# A helical minibinder against phosphoribosylanthranilate isomerase

The target was phosphoribosylanthranilate isomerase from Lactobacillales, or possibly one domain of it. Its binding site was a mostly helical surface, with a nonpolar middle bordered by charged and polar side chains.

Target sequence: MTSPLFDAFLSIARALNERGLVPLLMGSVGLEVRTGRSWQARDLDIHVPGDPRGWEAPDHLRIYDFELLEELMEELGYVLVDRHEHEFQGPAGSVEFGALDTLPDFAGVALEDLPLEDCQGVRFYLPTMSQYLAIYRASSQDSYRNDQNNHKDLAKIAYLEERLALDCQTKE

Starting binder, 76 residues: MSEEQFERLVSLYLELRRYIRDNNLTPEEAREYFENGEFDNEDMAELFEIMSSEFGMSQEDLVETAVDFAEDLQNQ

Predicted complex (target, then binder):
Amino acid sequence: MTSPLFDAFLSIARALNERGLVPLLMGSVGLEVRTGRSWQARDLDIHVPGDPRGWEAPDHLRIYDFELLEELMEELGYVLVDRHEHEFQGPAGSVEFGALDTLPDFAGVALEDLPLEDCQGVRFYLPTMSQYLAIYRASSQDSYRNDQNNHKDLAKIAYLEERLALDCQTKE
Amino acid sequence: MSEEQFERLVSLYLELRRYIRDNNLTPEEAREYFENGEFDNEDMAELFEIMSSEFGMSQEDLVETAVDFAEDLQNQ
Repeated sequence: MTSPLFDAFLSIARALNERGLVPLLMGSVGLEVRTGRSWQARDLDIHVPGDPRGWEAPDHLRIYDFELLEELMEELGYVLVDRHEHEFQGPAGSVEFGALDTLPDFAGVALEDLPLEDCQGVRFYLPTMSQYLAIYRASSQDSYRNDQNNHKDLAKIAYLEERLALDCQTKE
Repeated sequence: MSEEQFERLVSLYLELRRYIRDNNLTPEEAREYFENGEFDNEDMAELFEIMSSEFGMSQEDLVETAVDFAEDLQNQ
């Protein structure tokens, strides 16, 4: 599946690859790629090497080499709009960066288990459906603030639970 | 939210998805059924009551979820 948001991700990931970094694609765009259906994605959620403490780390330490990331994103036409969220705004809309090193503690997803994808020579990690389920269950259970947005994540959980259950049954 | 409440909520979403699948609701039929708000099926009436009163789901959110499930199931 191709989309303007996924194309924008590939442009960012290519620039990161040229600097020796392989990002993790998360959020609804990554789920669209993994599942082959639309989830009406509106923004990009990209994870890069960072502090495993995540939100517990000071903002300026959460993403390793953030100044390099700022320069890279500016060259691609993005502007940093939120230093706390590490959010950029630009040609494809909103792009937020997170620390991929949080996943083992947050969702029980080992970094070495993340599949490496190659699309048009661009390398990135993309969670499996099982890993996405673990991530969404962790975030939805830990959700602190907005029950209205939570219903969309619960729908994704239901989809993934059903898909994974069907796959298990057919393997018998 | 507690682990028990969370698992209960996940179960309600799965029940909604199963209802739509078992009744072969198209997206248009799902929208009409859940927009009406007068559920002839007792299990769906109870499901909405629980989701609304205990989990804060609006009728609009329920309709959107049901239509999304119906759209997904239609393409399987």

All structures were computed, and each effect described here came from a prediction model's rating of the interface, not from measurement.

At the start, binder helix 1 ran from the target's R137, across L154, I157 and A158, to E162. Binder helix 4 met the target's H151, A155, A158, Y159 and R37. Each round mutated the template, meaning the best design so far. Mutated positions always refer to the binder.

## Helix 1 and the middle of the site

Round 1 combined E to D at position 7, Y to W at position 13 and D to E at position 43. Predicted affinity decreased sharply. The shorter D7 kept the salt bridge to the target's R137, W13 lay against the target's L154 as tyrosine had, and position 43 in helix 3 made no lasting contact. The binder's R17 lost its packing against the target's Y159, but these modest differences hardly explained the drop.

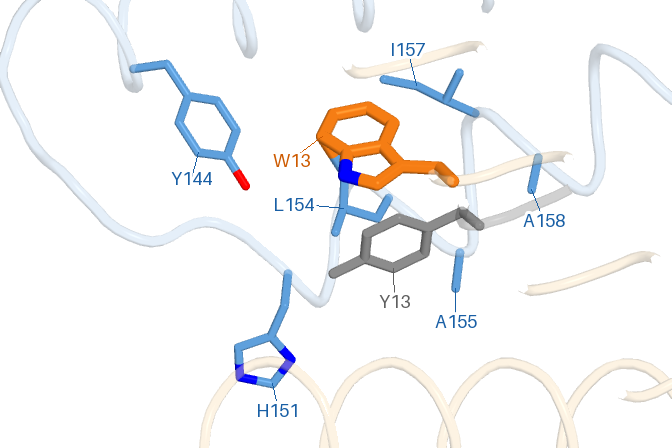
Y to W at position 13, with the old side chain gray, the new one orange and target residues, including H151 and L154, blue. The close-ups each come from a single predicted structure, whose polar contacts are dashed; the discussion ignores those that don't recur across predictions.

Round 2 made Y to W at position 13, L to V at position 14 and M to Y at position 57. Predicted affinity increased, and this design became the template. W13 now reached the target's H151 as well as L154, while V14 still touched the target's A158 and E161. In a binder loop, Y57 kept methionine's contact with H151 and added a hydrogen bond to the target's N150. Aromatic rings around the histidine may have improved the fit, though no single mutation could be credited.

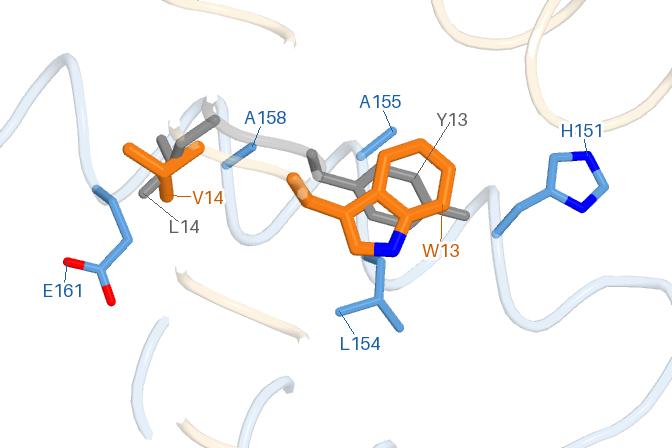
Y to W at position 13 and L to V at position 14, beside target H151, L154, A158 and E161.

Round 3 introduced F to Y at position 6, V to L at position 10 and T to I at position 65. The result was a decrease in predicted affinity. Y6 gained a hydrogen bond to the target's S140 and contact with L154, but left R137. L10 stayed on the target's I157, and I65 only grazed H151. The binder's Y57 lost its hydrogen bond, D61 its contact with H151, and D68 its salt bridge to the target's R37, suggesting that the added bulk had shifted the binder.

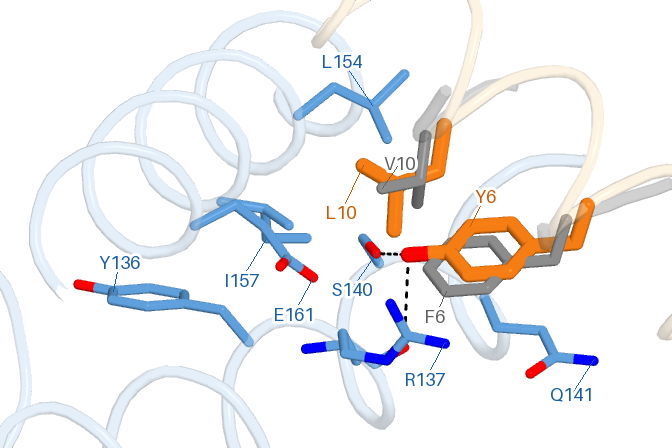
F to Y at position 6 and V to L at position 10, near target R137, S140, Q141 and I157.

## Helix 4 and the charged borders

In round 4, the mutations were E to P at position 7, R to K at position 21 and D to P at position 72. Predicted affinity fell steeply, and the binder could not be placed reliably. In the template, these residues had formed salt bridges with the target's R137, E162 and R37, respectively. Proline carries no charge and cannot donate a backbone hydrogen bond, so it probably cost salt bridges while disturbing both interface helices.

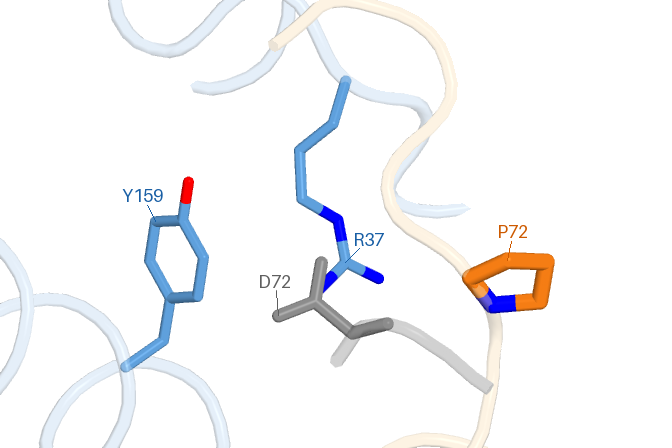
D to P at position 72, with target R37 and Y159.

Round 5 changed helix 4 through D to S at position 61, D to N at position 68 and F to Q at position 69. Together they decreased predicted affinity. S61 no longer held the target's H151, and neutral N68 lost the salt bridge to the target's R37. Where F69 had covered the target's A155 and A158, Q69 merely brushed A158, plausibly because an amide suits those methyl groups poorly. New contacts elsewhere, including binder Q76 with target Y159, evidently did not compensate.

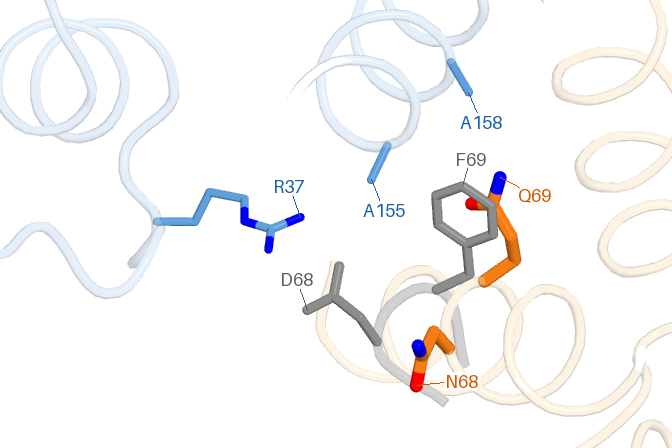
F to Q at position 69 and D to N at position 68, with target R37, A155 and A158.

## The contact faces and the scaffold behind them

Round 6 tried L to V at position 9, V to E at position 14 and E to K at position 64. A large decrease in predicted affinity followed, with no dependable model of the complex. L9 had rested on the target's L154 and V14 on its A158 and E161, while E64 had scarcely reached H151. Shortening L9 may have loosened the packing, and a carboxylate at position 14 may have been repelled by E161.

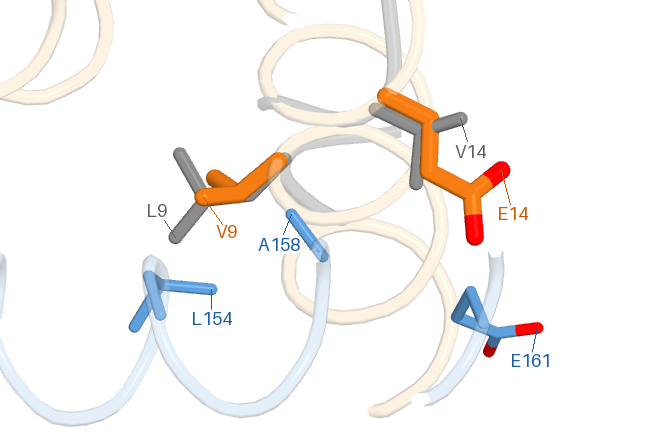
V to E at position 14 and L to V at position 9, overlaid on the template's pose beside target L154, A158 and E161.

Round 7 brought together F to Y at position 6, L to F at position 9 and T to I at position 65. Predicted affinity decreased greatly, and the binding arrangement became uncertain. The mutations at positions 6 and 65 had still allowed a defined complex in round 3. That cast suspicion on F9, whose rigid ring may not have fitted where leucine met the target's L154, but it was not tested alone.

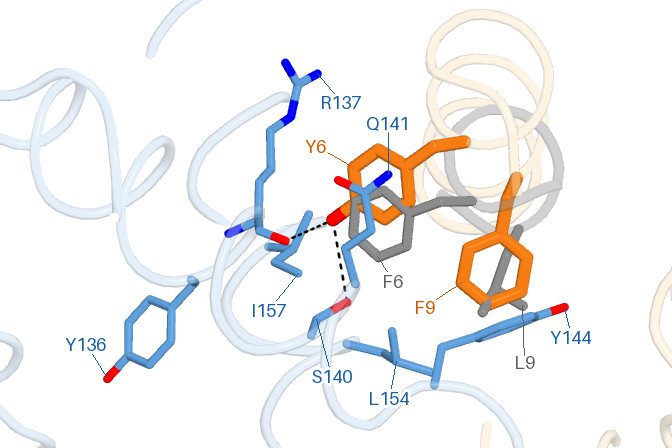
F to Y at position 6 and L to F at position 9, near target S140, Q141, Y144 and L154.

Round 8 consisted of E to Q at position 3, R to K at position 17 and D to V at position 72. Predicted affinity dropped far below the template's, and no trustworthy placement emerged. E3 had been marginal, but R17 had lain along the target's A158 and Y159 and paired with E162, while D72 had paired with the target's R37. Valine cannot form a salt bridge, and lysine lacks arginine's broad, flat tip, so either change could have mattered.

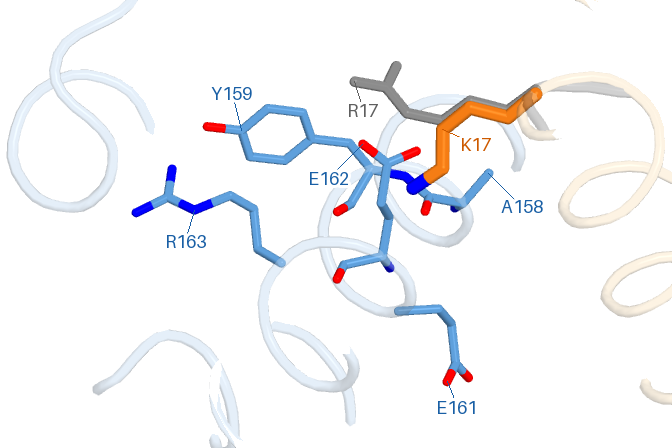
R to K at position 17, overlaid on the template's pose near target A158, Y159 and E162.

Round 9 made a single mutation in helix 2, F to W at position 34. It decreased predicted affinity. Neither ring had a lasting contact with the target, and the only interface change was that the binder's M1 settled against the target's Y144. The contacts did not explain the loss, although a larger ring might have disturbed the binder's own packing.

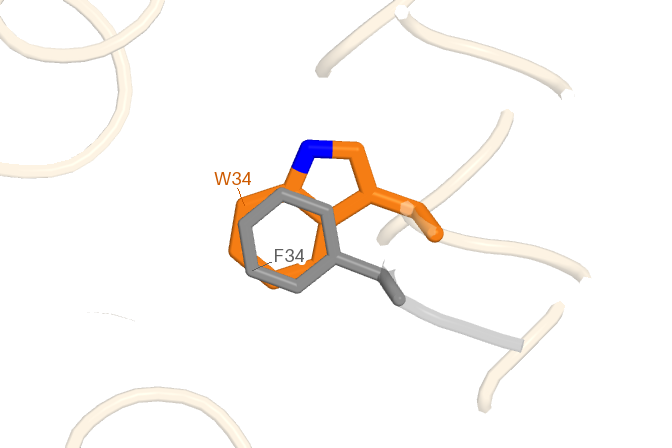
F to W at position 34, with no target residue close enough to draw.

Round 10 changed V to G at position 10. The decrease in predicted affinity was large, and the model found no convincing position for the binder. Valine had supplied a nonpolar partner for the target's I157. Glycine removes that side chain and makes a helix more flexible, so both the packing and the stability of helix 1 may have suffered.

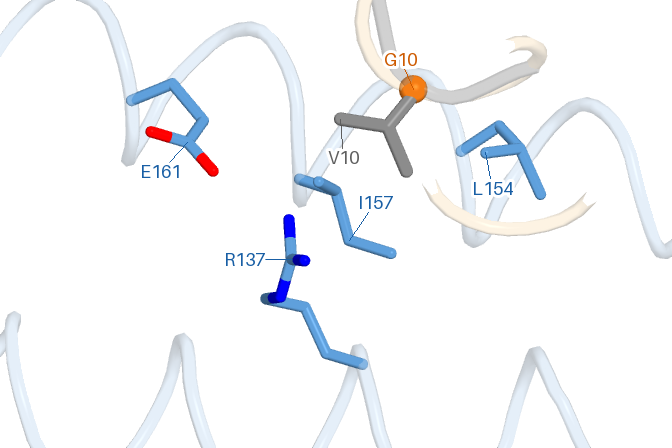
V to G at position 10, overlaid on the template's pose beside target L154 and I157.

Round 11 tested R to V at position 18, and predicted affinity decreased. Neither residue touched the target consistently, so the contacts offered no explanation. Valine favors helices less than arginine does, and the mutation also removed a positive charge from the stretch of helix 1 near the target's E162. Either effect could have contributed.

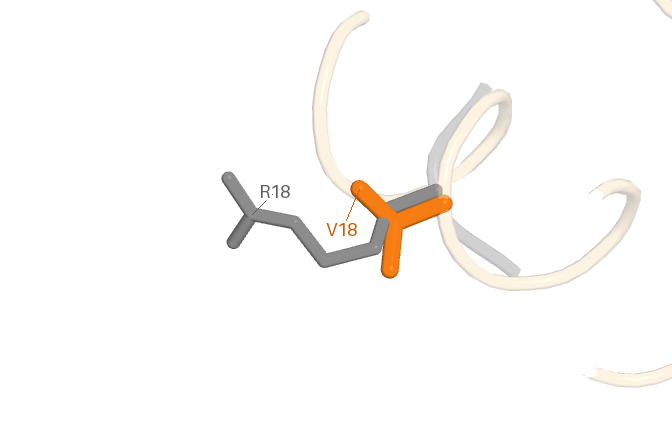
R to V at position 18, with no target residue within drawing range.

Round 12 mutated F to Q at position 6. Predicted affinity decreased sharply, leaving the complex without a reliable geometry. F6 had lain against the target's R137, S140 and Q141. Although these residues are polar, their carbon atoms can make a shelf for a flat ring, and a flexible glutamine probably could not cover it as well.

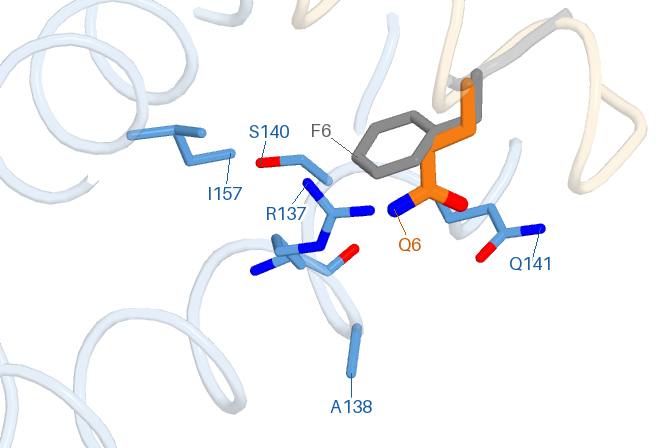
F to Q at position 6, overlaid on the template's pose with target R137, S140 and Q141.

## Around the target's H151

Round 13 combined V to A at position 10, W to Y at position 13 and E to D at position 64. This caused a large decrease in predicted affinity. A10 lost the target's I157 and only skimmed L154, Y13 traded packing on the target's H151 for a hydrogen bond, and D64 lost a faint contact with that histidine. The binder's Y57, D61 and D68 also lost interactions. Smaller side chains seemed to leave the middle of the interface underfilled.

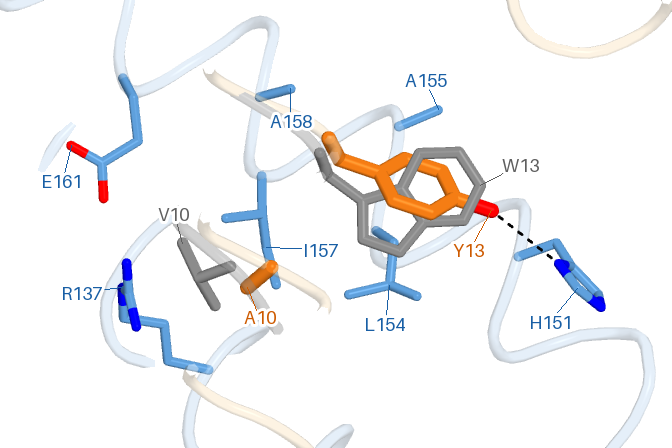
W to Y at position 13 and V to A at position 10, near target H151, L154 and I157.

Round 14 made T to I at position 65 on its own. Predicted affinity increased, and the mutation joined the template. T65 had lightly touched the target's H151 and A155, whereas I65 grazed only H151, and the binder's W13 gained contact with A155. Meanwhile, the Y57 hydrogen bond, the D68 salt bridge and the packing of D72 against the target's R37 disappeared.

The contacts did not clearly explain the gain, but a nonpolar, more helix-friendly residue may have helped to seat W13. The result also suggested that the losses in rounds 3 and 7 arose from the accompanying mutations or their combination with I65.

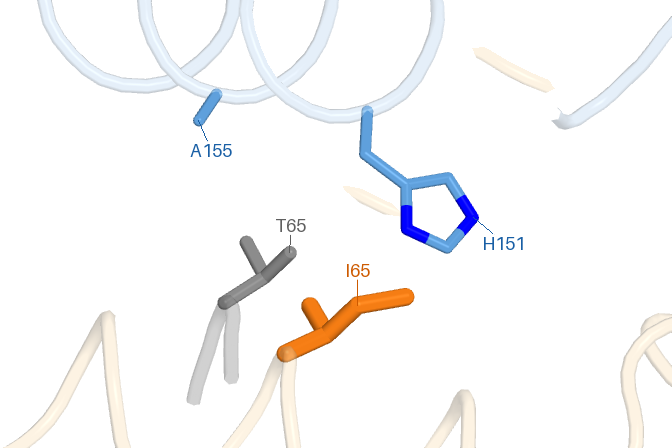
T to I at position 65, beside target H151 and A155.

## The binder's framework and the target's E162

Round 15 introduced G to Q at position 37, S to T at position 52 and V to A at position 67. Predicted affinity was about the same, and the template was retained. These positions, in a loop, helix 3 and helix 4 respectively, had no persistent target contact before or after, which probably explained their tolerance.

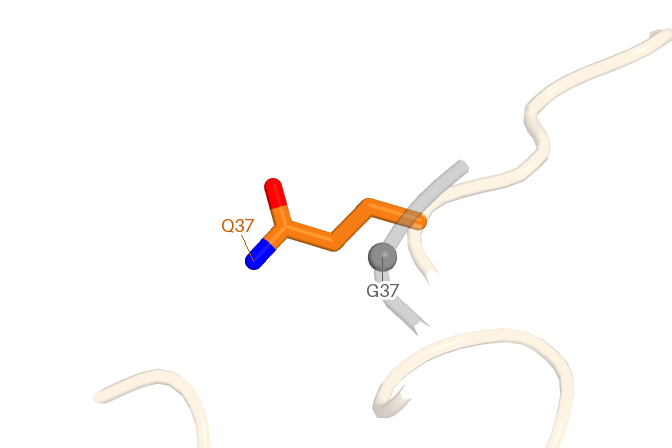
G to Q at binder position 37, with no target residue near enough to show.

Round 16 changed V to A at position 63. Predicted affinity held roughly steady, and the mutation was not carried forward. Although it sat in helix 4, neither side chain engaged the target, and alanine presumably preserved the helix.

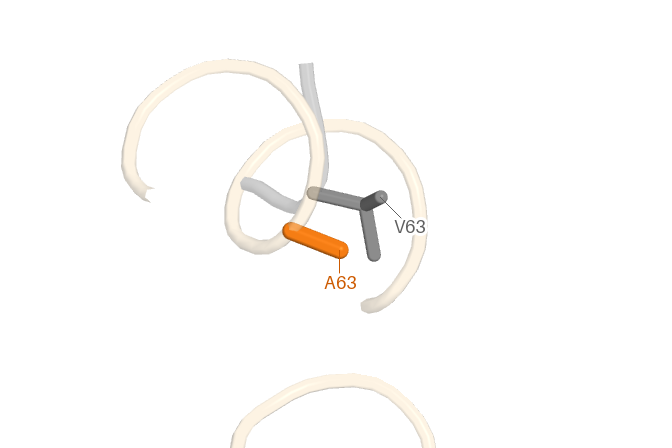
V to A at position 63, with no target residue close enough to appear.

Round 17 made R to E at position 17. Predicted affinity decreased steeply. Arginine's packing on the target's A158, Y159 and E162 was lost, and its salt bridge gave way to a negative charge close to E162. The binder's R18 formed a substitute bridge to E162, but this apparently could not offset the repulsion and lost packing.

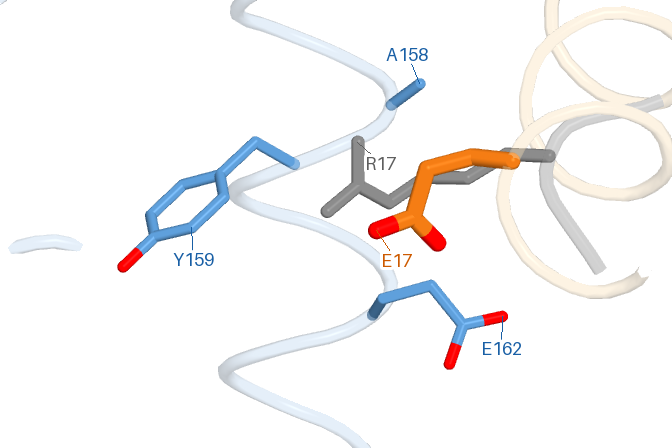
R to E at position 17, with target A158, Y159 and E162.

## The interface as a whole

The best design came from round 14. It carried Y to W at position 13, L to V at position 14, M to Y at position 57 and T to I at position 65. Its predicted affinity was far above that of the start, and its interface was modelled with confidence.

Final sequence: MSEEQFERLVSLWVELRRYIRDNNLTPEEAREYFENGEFDNEDMAELFEIMSSEFGYSQEDLVEIAVDFAEDLQNQ

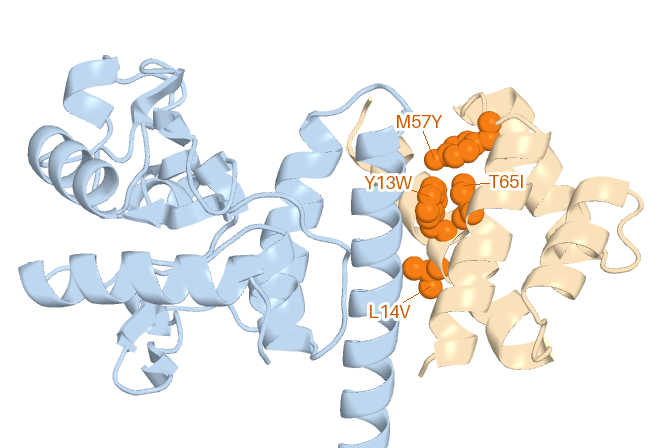
The final complex, with the target pale blue, the binder pale orange and side chains that differ from the start as orange spheres.

The predictions favored nonpolar coverage of the target's H151, L154, A155 and A158, supplied by the binder's aromatic W13, Y57 and F69 and aliphatic L9 and V14. They also favored phenylalanine at position 6, isoleucine at 65 and valine at 10, although V10 was no longer a steady contact in the final model. Around the edges, the preferred design matched charges: binder R17 and R21 with target E162, binder E7 with target R137, and binder D72 with target R37. Among these positions, single mutations gave the clearest evidence for 6, 10, 17 and 65.

The predictions argued against glutamine at position 6, glycine at 10 and an acid at 17. Combined mutations added less certain warnings against proline in the interface helices, an acid at 14 and a polar residue at 69. Positions outside the interface were not always free to change, as 18 and 34 showed. Overall, the modelled preference was for snug packing on intact helices with complementary charges at the borders, and an extra hydrogen bond did not guarantee higher predicted affinity.